Researcher: The site on CpaE, a pilus assembly protein from Actinomycetes, mixes exposed loop backbone with leucines and charged side chains. A binder has to cover the greasy parts while replacing the hydrogen bonds that polar groups make with water. How does an 80-residue minibinder manage that?

The target is: MLDHALARRLRDAGLRWHPRTGDRFVIETPGFDGDVFTLSDMTIEAHEYPTGTVLGFNGTTEWALDSVAADDSLWLPREDQLRDLLGPVFRGLTRHVDDDEGGGGEGGDGDGDGTVYEVATRSTGAATVDRHRASRAEDAYAHALLSYIDASLRLDEADAR

The starting binder is: SPHRYIKLPIGEGDPRAERNYRAARSYFRRRGLRIRSAEAYRNEKFPEDFLLLDVILENGEEYLIVTSRGVVIAEKKVPQ

Computed backbone of the complex, before any changes:
């Protein structure tokens, strides 16, 4: 799952969330901090009881989005969503399992297994590939996307002529 | 400057400009906001379907919008 601090950096950089069923998010109001929700449509489910079949509506979280503006929520993009946002600049994802990260013999290294994910991107016409690394694939994608959002929103570097 | 923007005139038949402007208009309309004027730019470092739109709303606020393939993916309000 995408690191929450990286998700906030993406939002602060300008990333806009278009909510769809299956999206994960955090509600950033008191009482909801840190809890991850999944957006769902109201569904109709059949429940069988000894007395017969009852149709239930499973839409209890629907009110939360109706009563909480999507702009006050933190979207946690999935790996596939981050890759799709990069679109044609995405070139590849590589998983490195590197023994050079301490050989796994260090005491208290339960937070790292030496796995590094690398997202490769290439701007149109660029001679070289940009590489973004993180311990999670989602985080590597997010670093790449953040770079492109920041670059895209810099109109002050536009040619004045 | 490492970045170069190429203006794509809106309303002159460029399909990238028209598609992405229409997306931006719909995006703001869903928020109850109307566009007064806009200019579209392509950054030569990006694929041709990534556009920067400089949007001025009827309320006088200015926004920078990144669009990709007819979808608004990022926005930044320009300080007054």
């Amino acid at each position: 799952m995408l690191d929450h601090a990286l998700a906030r950096r993406l939002r602060d950089a300008g990333l806009r969330w278009h909510p769809r069923t299956g999206d994960r998010f955090v509600i950033e109001t008191p009482g909801f901090d840190g809890d991850v929700f999944t957006l769902s449509d109201m569904t109709i489910e059949a429940h069988e009881y000894p007395t017969g079949t009852v149709l239930g509506f499973n839409g209890t979280t629907e009110w939360a989005l109706d009563s909480v503006a999507a702009d006050d929520s933190l979207w946690l993009p999935r790996e596939d969503q981050l890759r799709d946002l990069l679109g044609p600049v995405f070139r590849g994802l590589t998983r490195h399992v590197d023994d050079d990260e301490g050989g796994g013999g260090e005491g208290g290294d339960g937070d790292g297994d030496g796995t590094v994910y690398e997202v490769a991107t290439r701007s149109t016409g660029a001679a070289t590939v940009d590489r973004h690394r993180a311990s999670r694939a989602e985080d590597a994608y997010a670093h790449a996307l953040l770079s492109y959002i920041d670059a895209s929103l810099r109109l002050d570097e536009a040619d004045a002529r | 400057s490492p970045h170069r923007y190429i203006k794509l005139p809106i309303g002159e038949g460029d399909p990238r400009a028209e598609r992405n402007y229409r997306a931006a208009r719909s995006y703001f309309r869903r928020r109850g906001l109307r566009i007064r004027s806009a200019e579209a730019y392509r950054n030569e470092k990006f694929p041709e379907d990534f556009l920067l739109l400089d949007v001025i709303l009827e309320n006088g606020e200015e926004y920078l919008i990144v669009t990709s393939r007819g979808v608004v993916i990022a926005e930044k309000k320009v300080p007054q």

Modeller: All structures and outcomes here are computed predictions, not laboratory measurements. The binder's fifth strand pairs with the backbone of target G14, R16 and H18. Its sheet faces target S152, L153 and L155, and one loop reaches target T124 and Y148.

Researcher: What does V66L do, on the binder's fourth strand?

Modeller: It gives a far better predicted binder, which becomes the current lead. Leucine touches target S152 and L153 just as valine does, but binder L64 now reaches target R154, and binder A74 reaches target L153. The longer side chain may improve the surrounding fit, although binder Y5 loses its hydrogen bond to target A151.

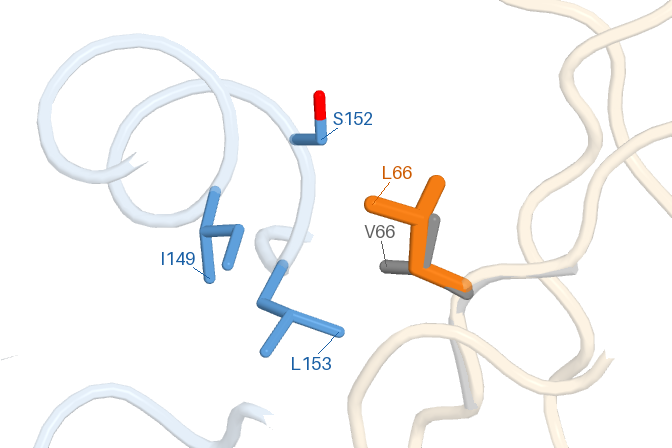
V66L beside target I149, S152 and L153, with the old side chain gray, the new one orange and target residues blue. Each close-up shows one of several predicted models, with close polar atoms joined by dashes; a bond that most other predictions lack is treated as absent in the text.

Researcher: And Y5I, on the first strand?

Modeller: Predicted binding is essentially unchanged, so the lead keeps tyrosine. Y5 hydrogen bonds to the backbone of target R154 and lies against target L155, while isoleucine finds no lasting partner. Those contacts seem to add little in this setting.

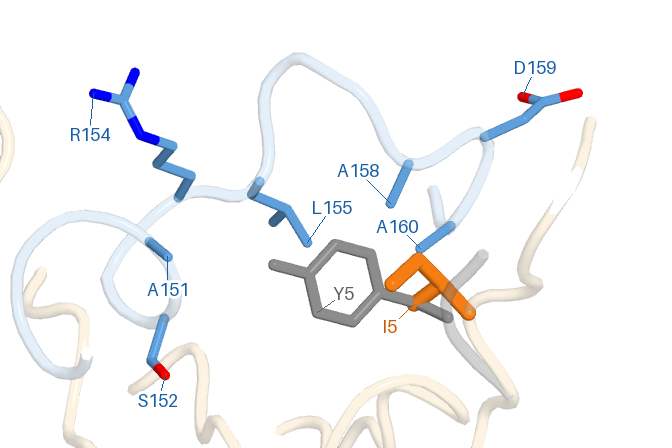
Y5I near target R154, L155 and A158.

Researcher: What about K7L/K45Q/A74G?

Modeller: This mutant is a poorer predicted binder and is dropped. Binder position 7 has no stable contact either way, and Q45 retains the backbone bond to target T124. On the fifth strand, alanine nestles against target G14, I149 and L153, whereas glycine only grazes that area. Losing a methyl group and loosening the strand could explain it, but A74G is not isolated.

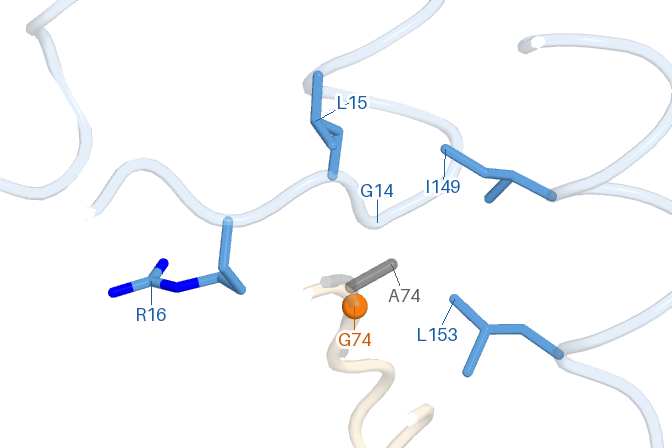
A74G among target G14, I149 and L153.

Researcher: How does I73P fare, on that same strand?

Modeller: Predicted binding is greatly reduced, and the binder cannot be placed reliably. I73 pairs with the backbone of target R16 and rests on target L85. Proline lacks an amide hydrogen and fits strands badly, so it probably disrupts the pairing.

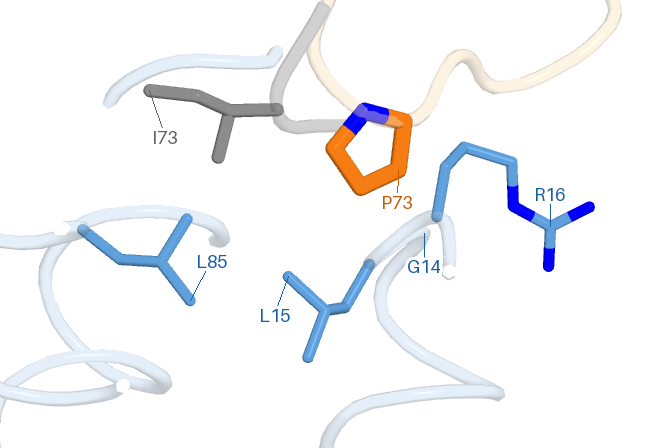
I73P laid onto the earlier pose, near target R16 and L85.

Researcher: Take F46E/L66I/A74P.

Modeller: It is a much poorer predicted binder, with no dependable placement. In the lead, the binder's loop residue F46 covers target Y148, A151 and S152, while L66 and A74 both meet target L153. Charge replacing a ring, altered branching and proline in the pairing strand could each contribute.

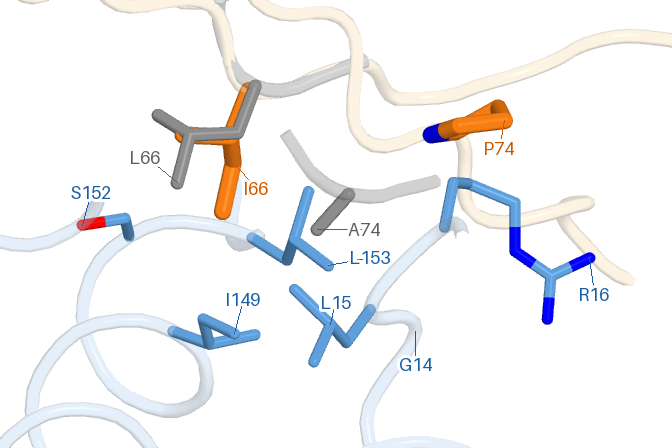
A74P and L66I overlaid on the earlier pose, with target G14, I149, S152 and L153.

Researcher: And F46E/L64P/E75R?

Modeller: Predicted binding is sharply reduced, and the arrangement is uncertain. Binder L64 normally lies along target L153, R154 and L155, and binder E75 pairs with target G14 while leaning on target R16. Proline could distort the fourth strand, and arginine would bring like charges together. Neither effect can be separated from F46E.

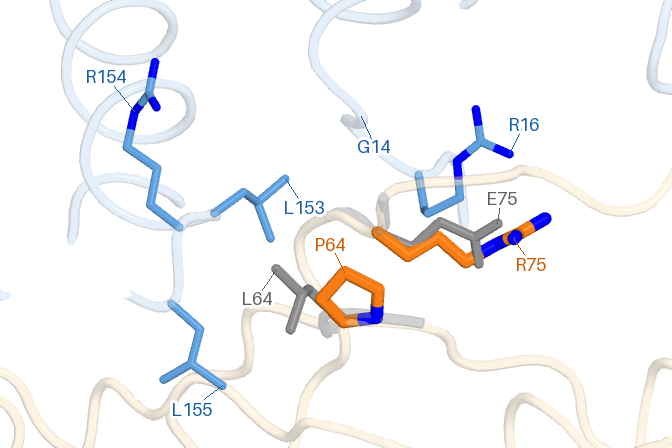
E75R and L64P on the earlier pose, with target G14, R16 and L153 to L155.

Researcher: What happens with F46T alone?

Modeller: Predicted binding is improved, and F46T joins V66L in the current lead. Threonine only brushes target S123 and T124, giving up the hydrogen bond to T124 and the ring's packing against target Y148, A151 and S152. The contacts do not explain this gain.

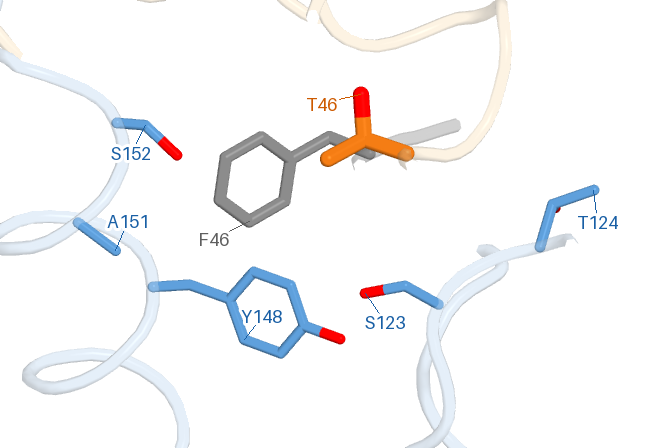
F46T with target S123, T124, Y148, A151 and S152.

Researcher: How about F50A/L64P/R69K?

Modeller: That is a far poorer predicted binder, and its pose shifts. On the third strand, F50 rests on target P88, but alanine merely skims target Y148. Binder P64 keeps only target L155, and the loop's K69 loses arginine's hydrogen bond to the backbone of target D84. All three positions lose contact, so the blame may be shared.

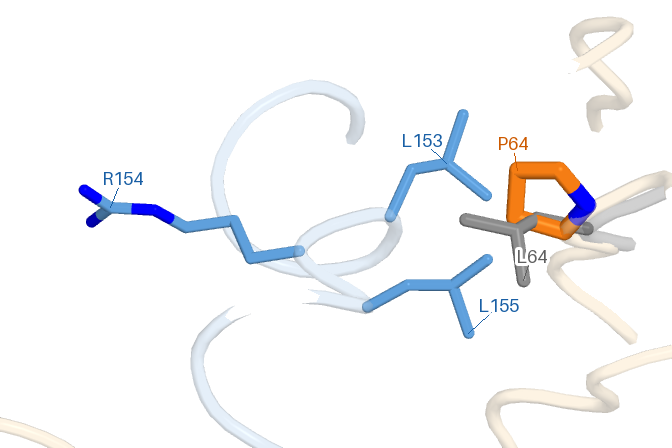
L64P beside target L153, R154 and L155.

Researcher: And K45H/L52F/K76T?

Modeller: Predicted binding is much reduced, and the binder docks differently. Binder L52 and K76 originally touch target L153. Now F52 has no settled partner, H45 moves from near target T124 to target T29 and P30, and T76 meets target V36 and F37. The larger ring may not fit the original interface, though no single cause is established.

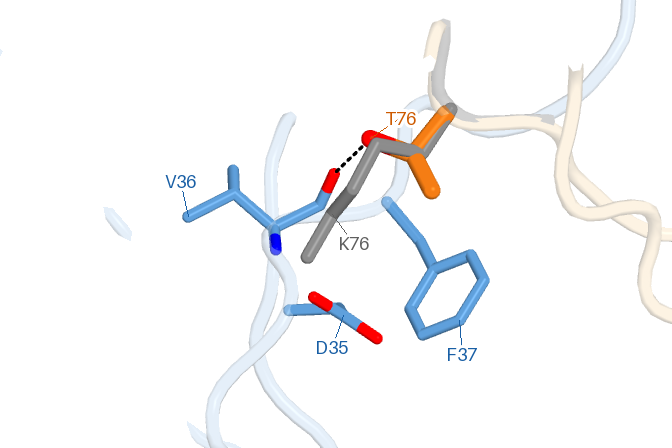
K76T near target D35, V36 and F37, with the old binder laid onto the new pose.

Researcher: What does E75W give?

Modeller: A far poorer predicted binder, also in another pose. Binder position 75 leaves target G14 and R16, pairing instead with target T38 and touching target S40. Glutamate plausibly suits the positive surroundings of R16 better than a bulky neutral ring.

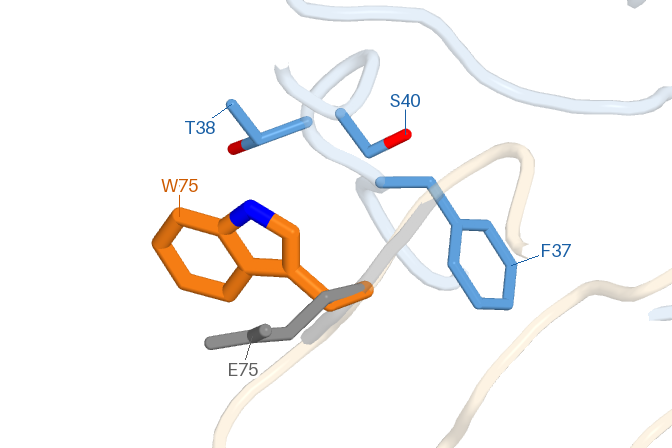
E75W by target F37, T38 and S40, with the old binder superimposed on the new pose.

Researcher: What about F50L?

Modeller: Predicted binding is strongly reduced, so the lead stands. The side chain trades target P88 for target Y148, and binder A74 loses touch with target I149. With threonine at binder position 46, removing this ring too may leave the patch underfilled.

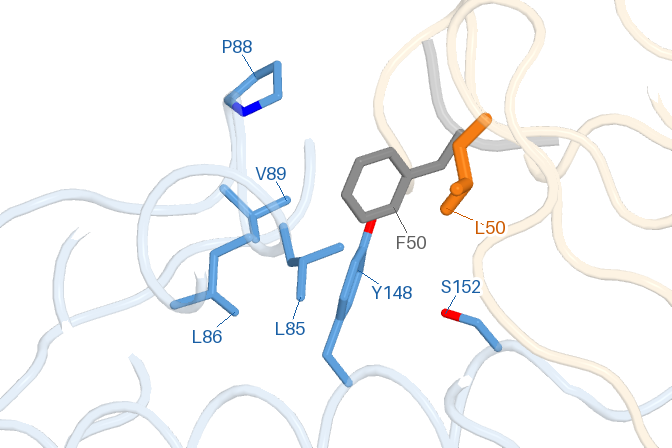
F50L among target L85, P88, V89 and Y148.

Researcher: And L52K, further along the third strand?

Modeller: The mutant is a much poorer predicted binder. Leucine sits against target L153 and L155, whereas lysine scarcely reaches target S152 and R154. Binder Y5 also loses its contacts with target R154, L155 and D159. A charged group is probably a bad match for these leucines.

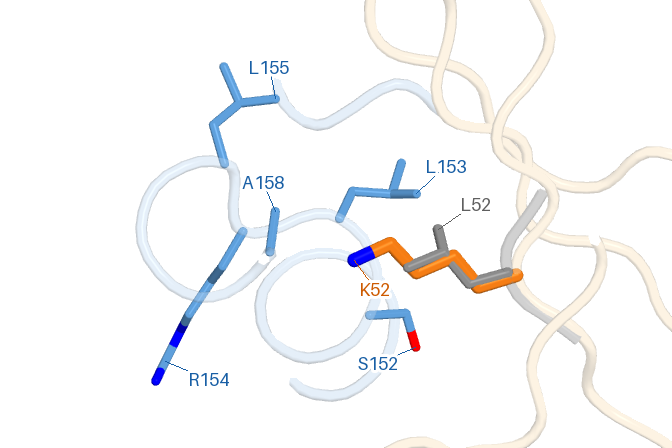
L52K beside target S152 to L155.

Researcher: How does E44T/T46F/F50L compare?

Modeller: It is a better predicted binder and becomes the current lead. Restored F46 covers target Y148, A151 and S152, and L50 joins it against Y148. The backbones of binder K45 and F46 both bond to target T124, which T44 only grazes, where E44 has no stable contact. F46 and L50 may fit together better than two rings do, but E44T could also contribute. The effect of F50L appears to depend on its neighbours.

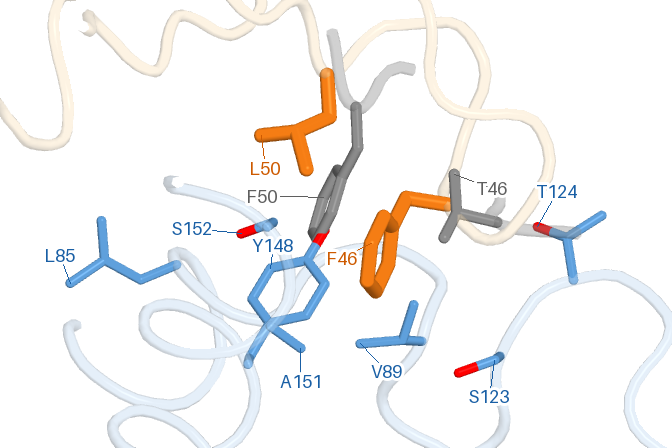
T46F and F50L with target V89, T124, Y148, A151 and S152.

Researcher: What does L52V do to that lead?

Modeller: It greatly reduces predicted binding. Valine loses target L153 and L155 and just skims target S152, while binder Y5 lets go of target D156 and D159. Hydrophobicity alone seems insufficient here, and leucine's reach and shape probably matter.

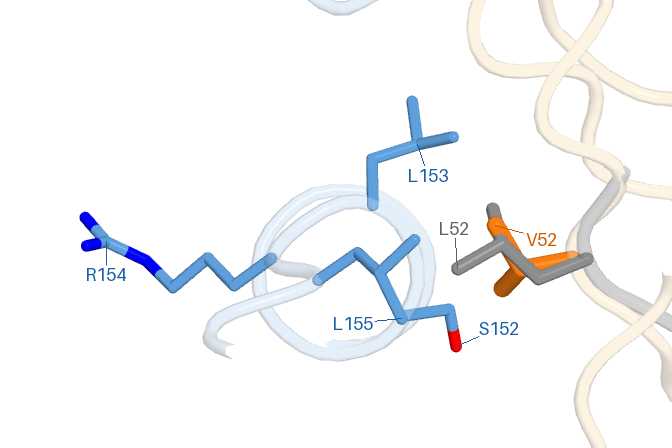
L52V near target S152, L153 and L155.

Researcher: And Y5K/Y27W/L50W?

Modeller: This is a far poorer predicted binder. Y5 bonds to the backbone of target R154 and D156 and packs along that stretch, but lysine offers only a bond to target L155. On the binder's helix, W27 leans on target R16, losing tyrosine's hydrogen bond to it and its contact with target H18. W50 spreads across target L145, Y148 and S152, yet binder Y41 and L52 lose target L155. New salt bridges elsewhere apparently cannot compensate, and each mutation's share is unknown.

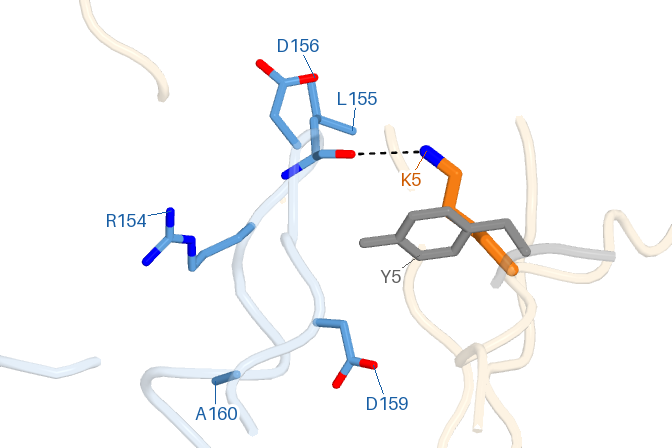
Y5K alongside target R154, L155, D156, D159 and A160.

Researcher: What about E75F?

Modeller: Predicted binding is heavily reduced. Like tryptophan, phenylalanine abandons target G14 and R16 for target T38 and S40 in a different pose. The original hydrogen bond uses only backbone atoms, yet the side chain seems to influence where the strand pairs.

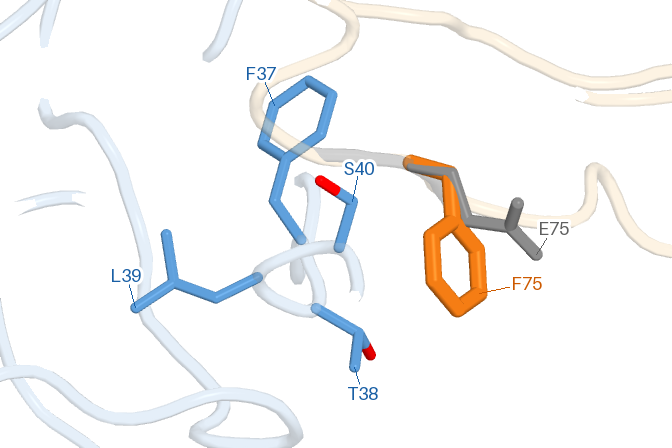
E75F near target T38 and S40, with the old binder placed on the new pose.

Researcher: Which design comes out best overall?

Modeller: The one carrying E44T/F50L/V66L relative to the start. It is a far better predicted binder than the starting design, with a confidently modelled interface.

Its sequence is: SPHRYIKLPIGEGDPRAERNYRAARSYFRRRGLRIRSAEAYRNTKFPEDLLLLDVILENGEEYLILTSRGVVIAEKKVPQ

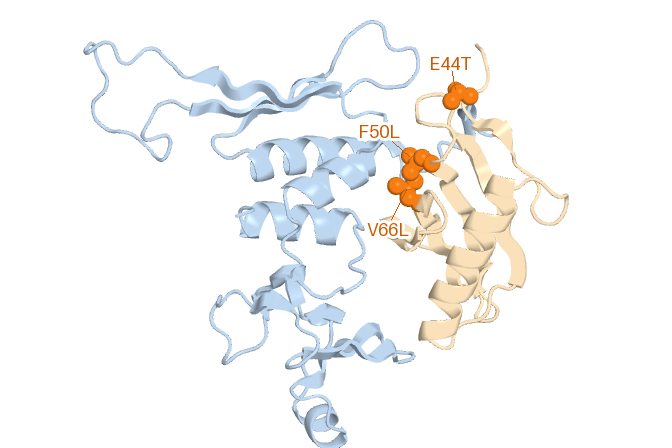
The final complex, with the target pale blue, the binder pale orange and side chains that differ from the start as orange spheres.

Researcher: So what does this target want from a binder?

Modeller: The predictions favor a strand that pairs with target G14 to H18, with isoleucine at binder position 73, alanine at 74 and glutamate at 75 beside target R16. They favor leucines at binder positions 52, 64 and 66 against target S152 to L155, with the clearest evidence at 52 and 66. At target Y148, the preferred combination is binder F46 with L50, seen alongside T44, while that loop's backbone bonds to target T124.

They disfavor proline in the contacting strands, a shorter or charged side chain at binder position 52, and aromatic rings at 75. Binder positions 46 and 50 are best chosen together, since L50 is predicted to do poorly alongside T46.